The target was urease accessory protein UreE from Chamaesiphon.

Target sequence: MSNDSSSTTAIAIDRKLDRHHHSSSPLLLWLTAEERTRSRHHFITADGTPVSLQLPRGTVLVDGDLLGSETTGVVVKVAAKPEPVLTVTSENAIDLLRAAYHLGNRHVSLEIAPTYLRLTPDSVLERMLVQLGDLQVVAEIAPFSPQGGAYRHQH

Starting nanobody, numbered sequentially along the chain: QVQLVESGGGSVQAGGSLRLSCAASGKISPHYFMGWFRQAPGKEREGVAALALASGRTYYADSVKGRFTVSLDNAKNTVYLQMNSLKPEDTALYYCAAYFASGSSPFDPSGAAYWGQGTQVTVSA

Co-folded model of the target and the binder:
């Protein structure tokens, strides 16, 4: 990665702040769902500021989290970066429940909401969902927040 | 909703210069980067230059640093790529993109990316 600033060093971000912490101008950190699972990683904020996350291992970030730097006082706000997803809807709630059951059997990382499901695009899963019938399956760019614990519950 | 239109490509002899333009037709979030990417036949697309709209901060691939300059004209809603001292290896289809660059790299156009159609740059030895 090229950077035209010879004096810029990454700001160490080492703690979560209270969600009511008042900051007039937090730096925005737009992260995909996968990137939000990286508690110790180097990122660039929306304004181009390099930050180094140094949070406890296993920390998973969510949209709206506020993060702080003990040494600089810098505040970062995490935002869910819109990313490619399949969004699944239906006129009948039972059809969504059945779809979630089938996707769960395949251990798919899934966002579950009252009126929709979301998953990472996958052509095999997309065909399966269409073939179940009575589902609307749309590829789109949207925030993705898969169910908590999905990354820990593997075969 | 947002359309990006590139122009300024063409053929030039090695050592020459070209200026590419990317005009945006629509509102682009100030949290986006605008960047130039290129793809030569048989190669993967690579980032060339990017500009953070919020700060004006610029980024360059090592292969073009010192030769290429990215800039923004807010009044015309247009991003430019000034390409100097061109080499045959700069031959590629050049794309403009608007994207959330926040993340691991200033050249990661995943998520909410808007792409232009591409403009060809050919540099003869």
């Amino acid at each position: 990665m090229s950077n035209d600033s010879s004096s810029t060093t990454a700001i160490a971000i080492d703690r979560k702040l209270d969600r009511h912490h008042h900051s007039s101008s937090p730096l925005l950190l737009w992260l995909t769902a996968e990137e939000r699972t990286r508690s110790r990683h180097h990122f660039i904020t929306a304004d181009g500021t390099p930050v180094s996350l140094q949070l406890p291992r296993g920390t998973v970030l969510v949209d709206g989290d506020l993060l702080g730097s003990e040494t600089t006082g810098v505040v970062v706000k995490v935002a869910a970066k819109p990313e490619p997803v399949l969004t699944v809807t239906s006129e009948n709630a039972i059809d969504l429940l059945r779809a979630a059951y089938h996707l769960g059997n395949r251990h798919v990382s899934l966002e579950i909401a009252p009126t929709y499901l979301r998953l990472t695009p996958d052509s095999v899963l997309e065909r399966m969902l269409v073939q179940l019938g009575d589902l609307q399956v749309v590829a789109e760019i949207a925030p993705f927040s898969p169910q908590g614990g999905a990354y820990r519950h593997q075969h | 909703q947002v359309q990006l239109v590139e122009s300024g490509g063409g053929s030039v002899q090695a050592g020459g210069s070209l200026r590419l333009s990317c005009a945006a037709s629509g509102k682009i979030s100030p949290h986006y980067f605008m960047g130039w990417f290129r793809q030569a036949p048989g190669k993967e697309r690579e980032g060339v230059a990017a500009l953070a709209l919020a700060s004006g901060r610029t980024y360059y691939a090592d292969s073009v640093k010192g030769r290429f300059t990215v800039s923004l004209d807010n009044a015309k809603n247009t991003v430019y790529l000034q390409m100097n001292s061109l080499k045959p290896e700069d031959t590629a289809l050049y794309y403009c993109a608007a994207y959330f660059a926040s993340g691991s790299s200033p050249f990661d156009p995943s998520g909410a990316a808007y792409w232009g159609q591409g403009t060809q740059v050919t540099v003869s030895a």

All structures and changes in binding were computed by a model that predicted and rated each variant's interface; none was measured.

## Variant 1: P106W

The CDR3 substitution P106W strengthened the modelled interaction. Proline had rested against target Ile44 alone, whereas tryptophan also reached Thr8 and Pro50 and hydrogen-bonded to the Gly48 backbone. The indole probably suited this patch by combining a broad nonpolar face with a hydrogen-bond donor. Elsewhere, binder Ser110 gained hydrogen bonds to target Glu35 and Lys81, and binder Asp108 no longer sat near the like charge of Glu35. This variant became the template.

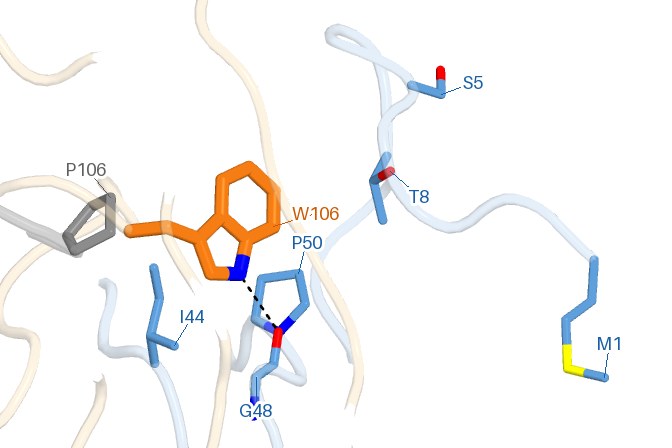
P106W, with the old side chain in gray, the new one in orange, and target Met1, Ser5, Thr8, Ile44, Gly48 and Pro50 in blue. Dashes in these pictures mark polar contacts in a single prediction; a bond that most other predictions lack is treated as absent in the text.

## Variant 2: S104G

With S104G in CDR3, the design scored level with the template. Serine had only grazed target His42, while glycine formed a main-chain hydrogen bond with it. Binder Ser102 also gained hydrogen bonds, but binder Phe33 lost its packing and Ser110 its bond to target Glu35. These changes may have cancelled out, and the template was kept.

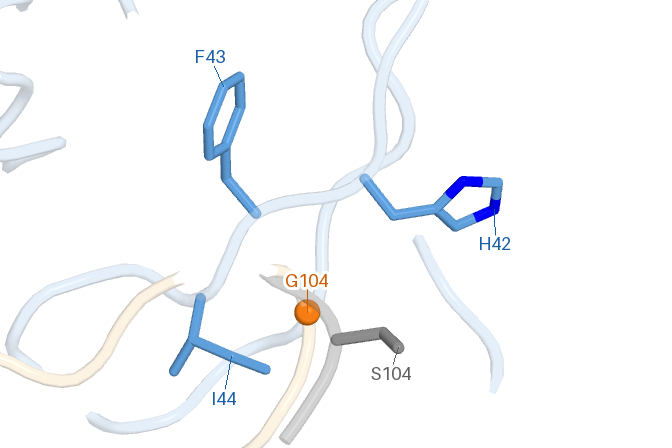
S104G beside target His42, Phe43 and Ile44.

## Variant 3: G103S

G103S, also in CDR3, weakened the modelled interaction and was not retained. Glycine had made a backbone-to-backbone hydrogen bond with target Ile44, whereas serine merely brushed the stretch from His41 to Ile44. With the neighbouring residues as they stood, the loop may have needed glycine's flexibility to make that bond.

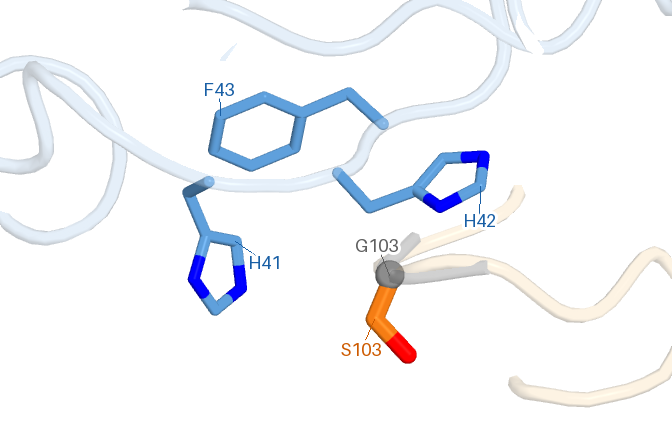
G103S with target His41, His42 and Phe43.

## Variant 4: A101K

The CDR3 variant A101K scored far below the template and was discarded. Alanine had packed against target Ile44, but with lysine the nanobody could not be placed reliably. No new contacts could therefore be read, although a long, charged side chain plausibly fitted poorly against this nonpolar spot.

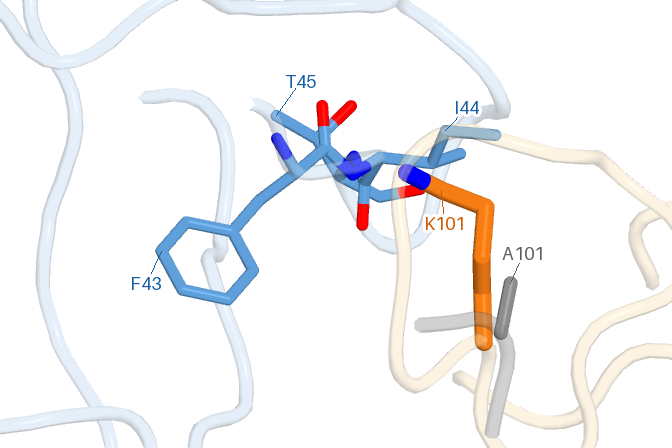
A101K laid onto the earlier design's pose, with target Phe43, Ile44 and Thr45.

## Variant 5: A101E

A101E made the modelled interaction much weaker, so alanine stayed. Glutamate still touched target Ile44, but binder Phe33 lost contact with that residue, binder Trp106 left target Pro50, and binder Ser110 lost its bond to target Glu35. Since both charges fared badly at position 101, the likely problem was added bulk or the burial of any charge.

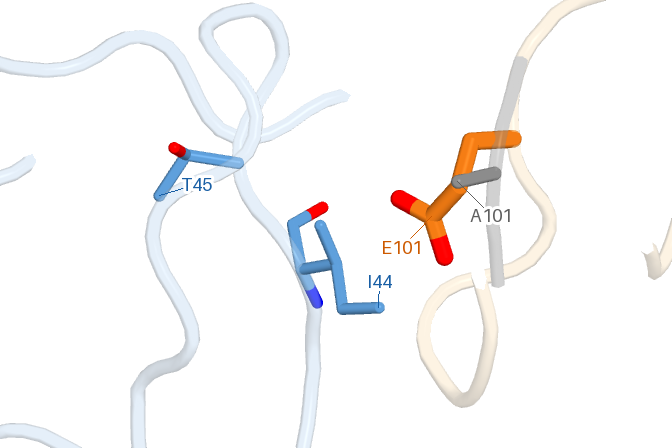
A101E next to target Ile44 and Thr45.

## Variant 6: S29H

In CDR1, S29H scored above the template and replaced it. Serine had made no lasting contact, whereas histidine packed against target Trp30, probably because its ring could reach and lie against the indole. Binder His31 also gained a hydrogen bond to Trp30, and binder Ser102 one to target Glu35, although the bond from binder Ser110 to target Lys81 was lost.

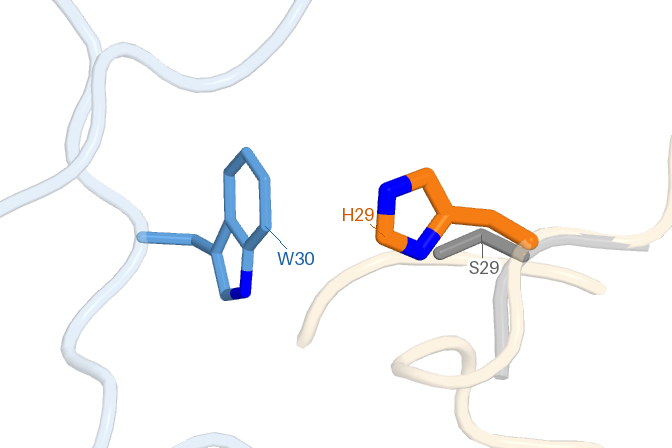
S29H alongside target Trp30.

## Variant 7: S104G

On the template containing His29, S104G left the modelled interaction essentially unchanged and was not adopted. Here serine had packed against target His42, while glycine only skimmed His42, Phe43 and Ile44. The backbone bond between binder Gly103 and target Ile44 also disappeared, suggesting that its loss alone might not explain the earlier G103S result.

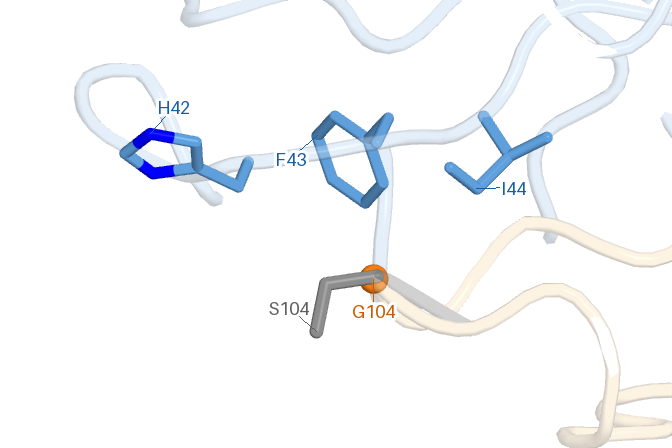
S104G near target His42, Phe43 and Ile44.

## Variant 8: Y59S

The CDR2 substitution Y59S scored about the same as the template, which was retained. Tyrosine had packed against target Gly48 and hydrogen-bonded to its backbone, while serine made only glancing contact with target Asp4 and Ser6. The salt bridge from binder Arg57 to target Asp47 was lost too. The contacts did not explain why these losses were tolerated.

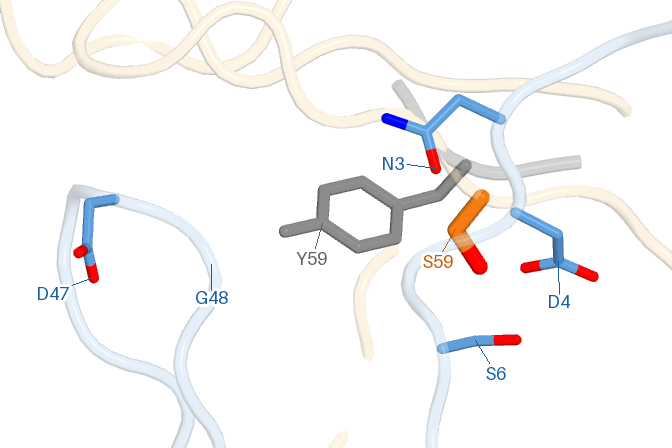
Y59S with target Asn3, Asp4, Ser6, Asp47 and Gly48.

## Variant 9: T58I

The modelled interaction was neither stronger nor weaker after T58I in CDR2. Threonine had no persistent contact with the target, nor did isoleucine, consistent with a position that contributed little to the interface. The template kept threonine.

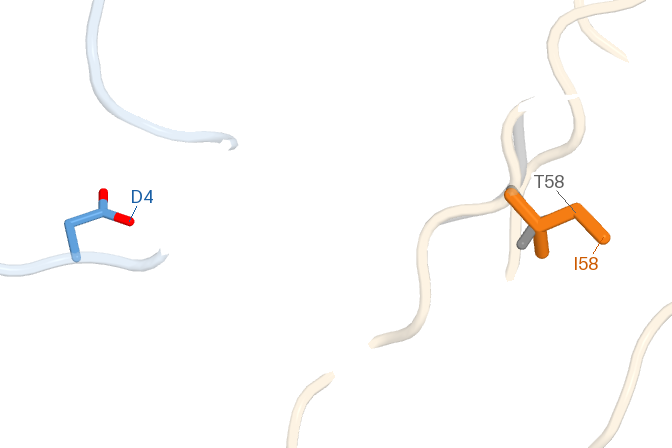
T58I shown with target Asp4.

## Variant 10: A112W

A112W, late in CDR3, scored far below the template and was dropped. Alanine had sat against target Ile141, and the tryptophan variant yielded no dependable binding arrangement. A site that accommodated a methyl group may have had no room for an indole.

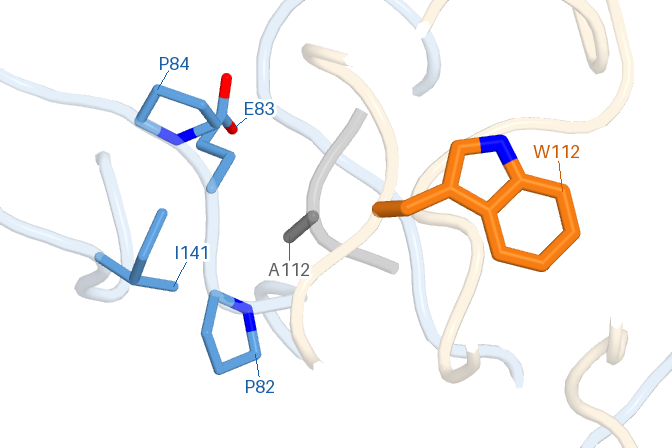
A112W with target Pro82, Glu83, Pro84 and Ile141.

## Variant 11: Y32M, G103S and S104G

Together, Y32M in CDR1 and G103S and S104G in CDR3 made the modelled interaction stronger, and all three entered the template. Neither residue at binder position 32 engaged the target steadily. Ser103 exchanged glycine's backbone bond to target Ile44 for a hydrogen bond to His41, while Gly104 gave up serine's packing on target His42 and bonded through its backbone to Ser5. Binder Ala112 shifted from target Ile141 to Pro82, gaining a main-chain hydrogen bond, and binder Ser110 regained target Lys81.

On earlier templates, G103S alone had been unfavorable and S104G alone neutral. Moving the glycine one place along may have preserved the loop's flexibility while allowing new bonds, but a contribution from Y32M could not be excluded.

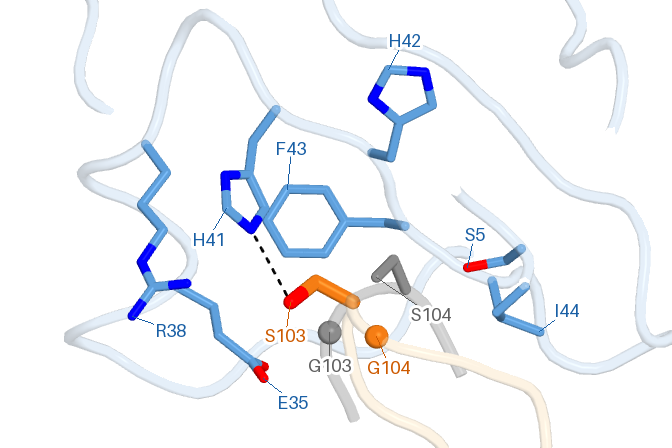
G103S and S104G with target Ser5, Glu35, Arg38 and His41 through Ile44.

## Variant 12: F100P

F100P in CDR3 greatly weakened the modelled interaction and was rejected. Phenylalanine had lain against target Trp30, Lys81 and Pro82, whereas proline scarcely reached Lys81. Binder His29 also lost its packing on Trp30, and His31 its hydrogen bond to it. The phenyl ring probably anchored this aromatic cluster, though proline may also have distorted the backbone.

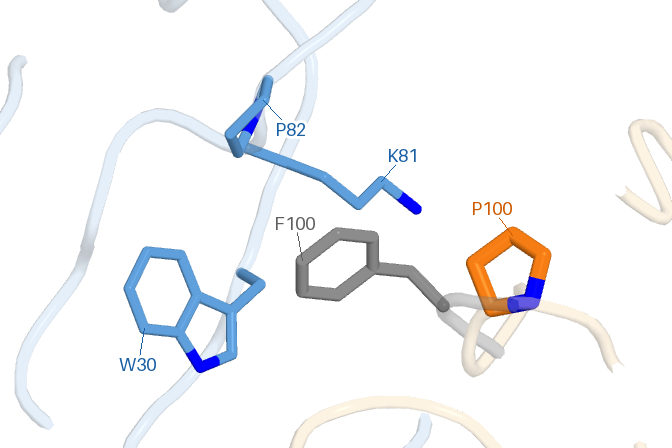
F100P beside target Trp30, Lys81 and Pro82.

## Variant 13: S105N

The variant carrying S105N in CDR3 scored on a par with the template and did not replace it. Serine had lightly touched target Asp4, Ser5 and Ile44, and asparagine kept only a faint contact with Ile44. The larger amide apparently found no hydrogen-bond partner on the target.

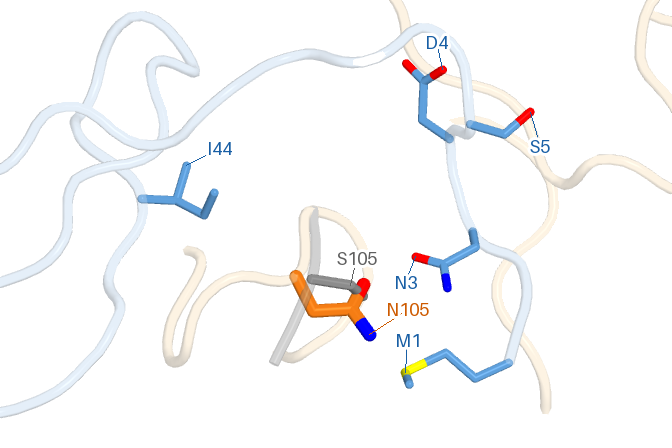
S105N with target Met1, Asn3, Asp4, Ser5 and Ile44.

## Variant 14: S105G

S105G made no appreciable difference to the modelled interaction, and serine remained. Like asparagine, glycine only brushed target Ile44. Because the side chain could be enlarged or removed with little effect, position 105 appeared peripheral despite lying next to binder Trp106.

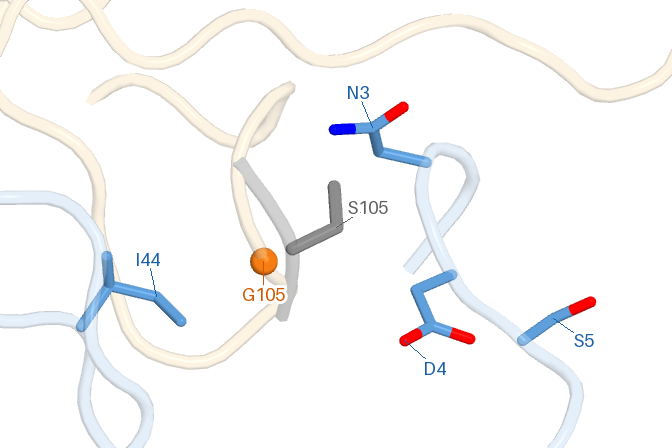
S105G with target Asn3, Asp4, Ser5 and Ile44.

## Variant 15: F33L

The CDR1 substitution F33L scored below the template and was set aside. Phenylalanine had packed against target Ile44 and Gly48, but leucine held no stable contact. Binder Tyr59 also came away from Gly48, and binder Arg57 lost its salt bridge to target Asp47. Hydrophobicity alone seemed insufficient here without the reach and flat shape of the ring.

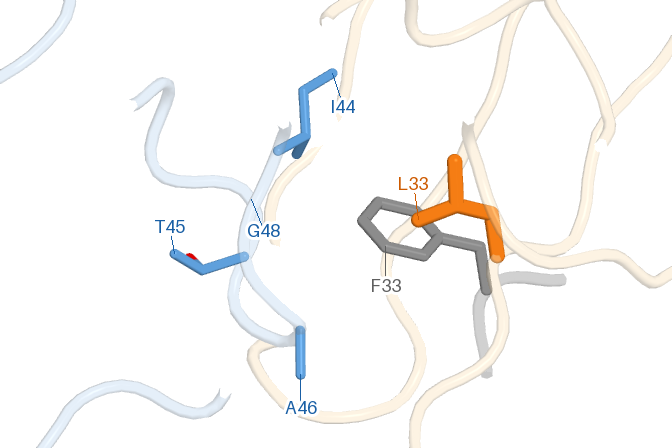
F33L near target Ile44, Thr45, Ala46 and Gly48.

## Variant 16: S102R

After S102R in CDR3, the modelled interaction was far weaker, and the template stood. Serine had hydrogen-bonded to target Glu35, which arginine hardly touched despite its complementary charge. Binder Ser110 lost its bonds to target Glu35 and Lys81, and binder Ala112 its backbone bond to target Pro82. Arginine was probably too long for this compact polar network.

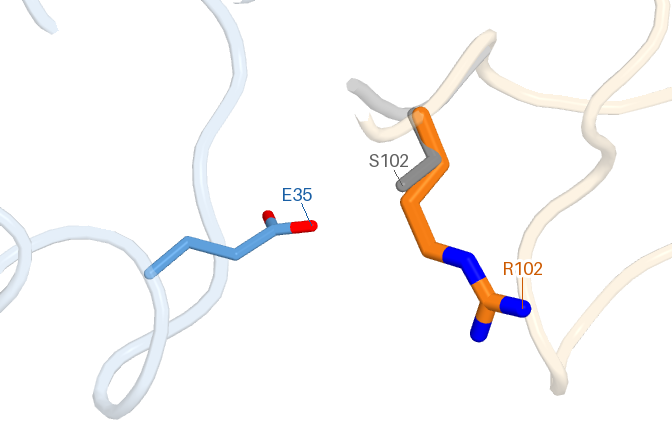
S102R alongside target Glu35.

## Variant 17: F107I

F107I in CDR3 scored far below the template and was not kept. Phenylalanine had only grazed target Asn3, and isoleucine made no sustained contact, so direct contacts did not account for the size of the drop. However, binder Trp106 lost its packing on target Ile44, and the contacts of binder Arg57 and Tyr59 were rearranged. Phe107 may have supported the shape of CDR3 from within the nanobody.

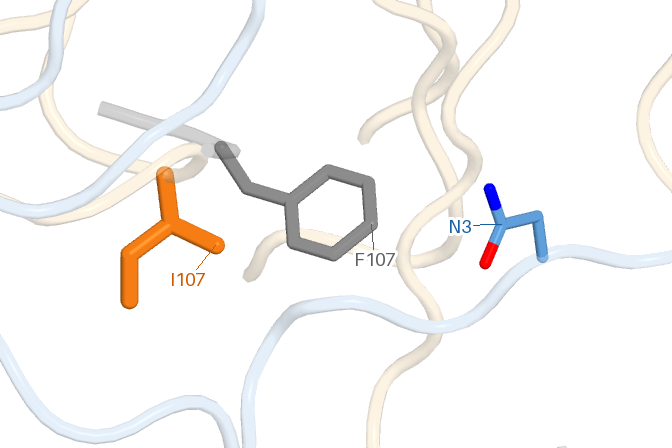
F107I shown with target Asn3.

## Variant 18: H29S

The CDR1 reversion H29S weakened the modelled interaction, so histidine was retained. Serine could not maintain the packing on target Trp30, and binder His31 lost both its hydrogen bond to Trp30 and its contact with target Ala46. This mirrored variant 6 and supported a role for His29 in the later template as well.

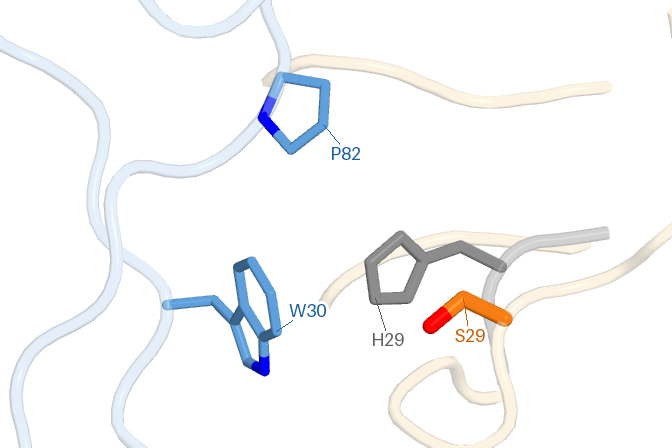
H29S with target Trp30 and Pro82.

## Final design and target preferences

Variant 11 was the best design overall. It carried S29H, Y32M, G103S, S104G and P106W, scored far above the starting nanobody, and had a confidently predicted interface.

Final sequence: QVQLVESGGGSVQAGGSLRLSCAASGKIHPHMFMGWFRQAPGKEREGVAALALASGRTYYADSVKGRFTVSLDNAKNTVYLQMNSLKPEDTALYYCAAYFASSGSWFDPSGAAYWGQGTQVTVSA

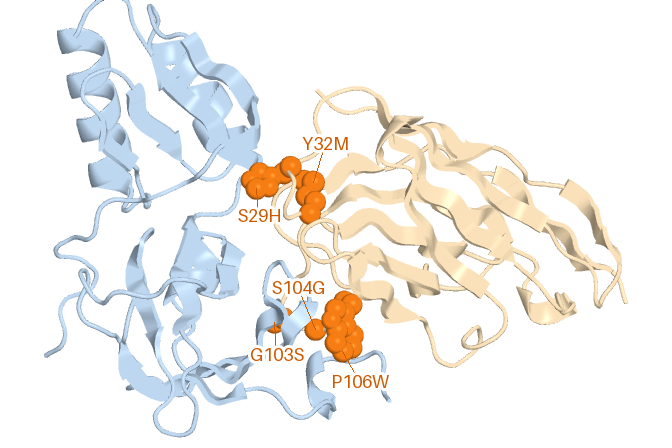
The whole final complex, with the target in pale blue, the binder in pale orange, and side chains that differ from the start as orange spheres.

The predictions favored aromatic side chains on two target patches. Binder His29, His31 and Phe100 gathered around target Trp30, while binder Phe33 and Trp106, together with the small Ala101, covered the surface formed by target Ile44, Gly48 and Pro50. Short polar residues suited the charged site, with binder Ser102 and Ser110 bonding to target Glu35, and Ser110 also to Lys81. Binder Ser103 was favored only in combination with Gly104 and Met32. In CDR2, Ser55, Arg57 and Tyr59 met target Asp47 to Thr49, although Tyr59, like binder Thr58 and Ser105, tolerated the substitutions tried.

The predictions argued against long charged residues at binder positions 101 and 102, a bulky residue at 112, and serines at both 103 and 104. They also disfavored removing the aromatic rings at binder positions 29, 33, 100 and 107, even though the last scarcely touched the target.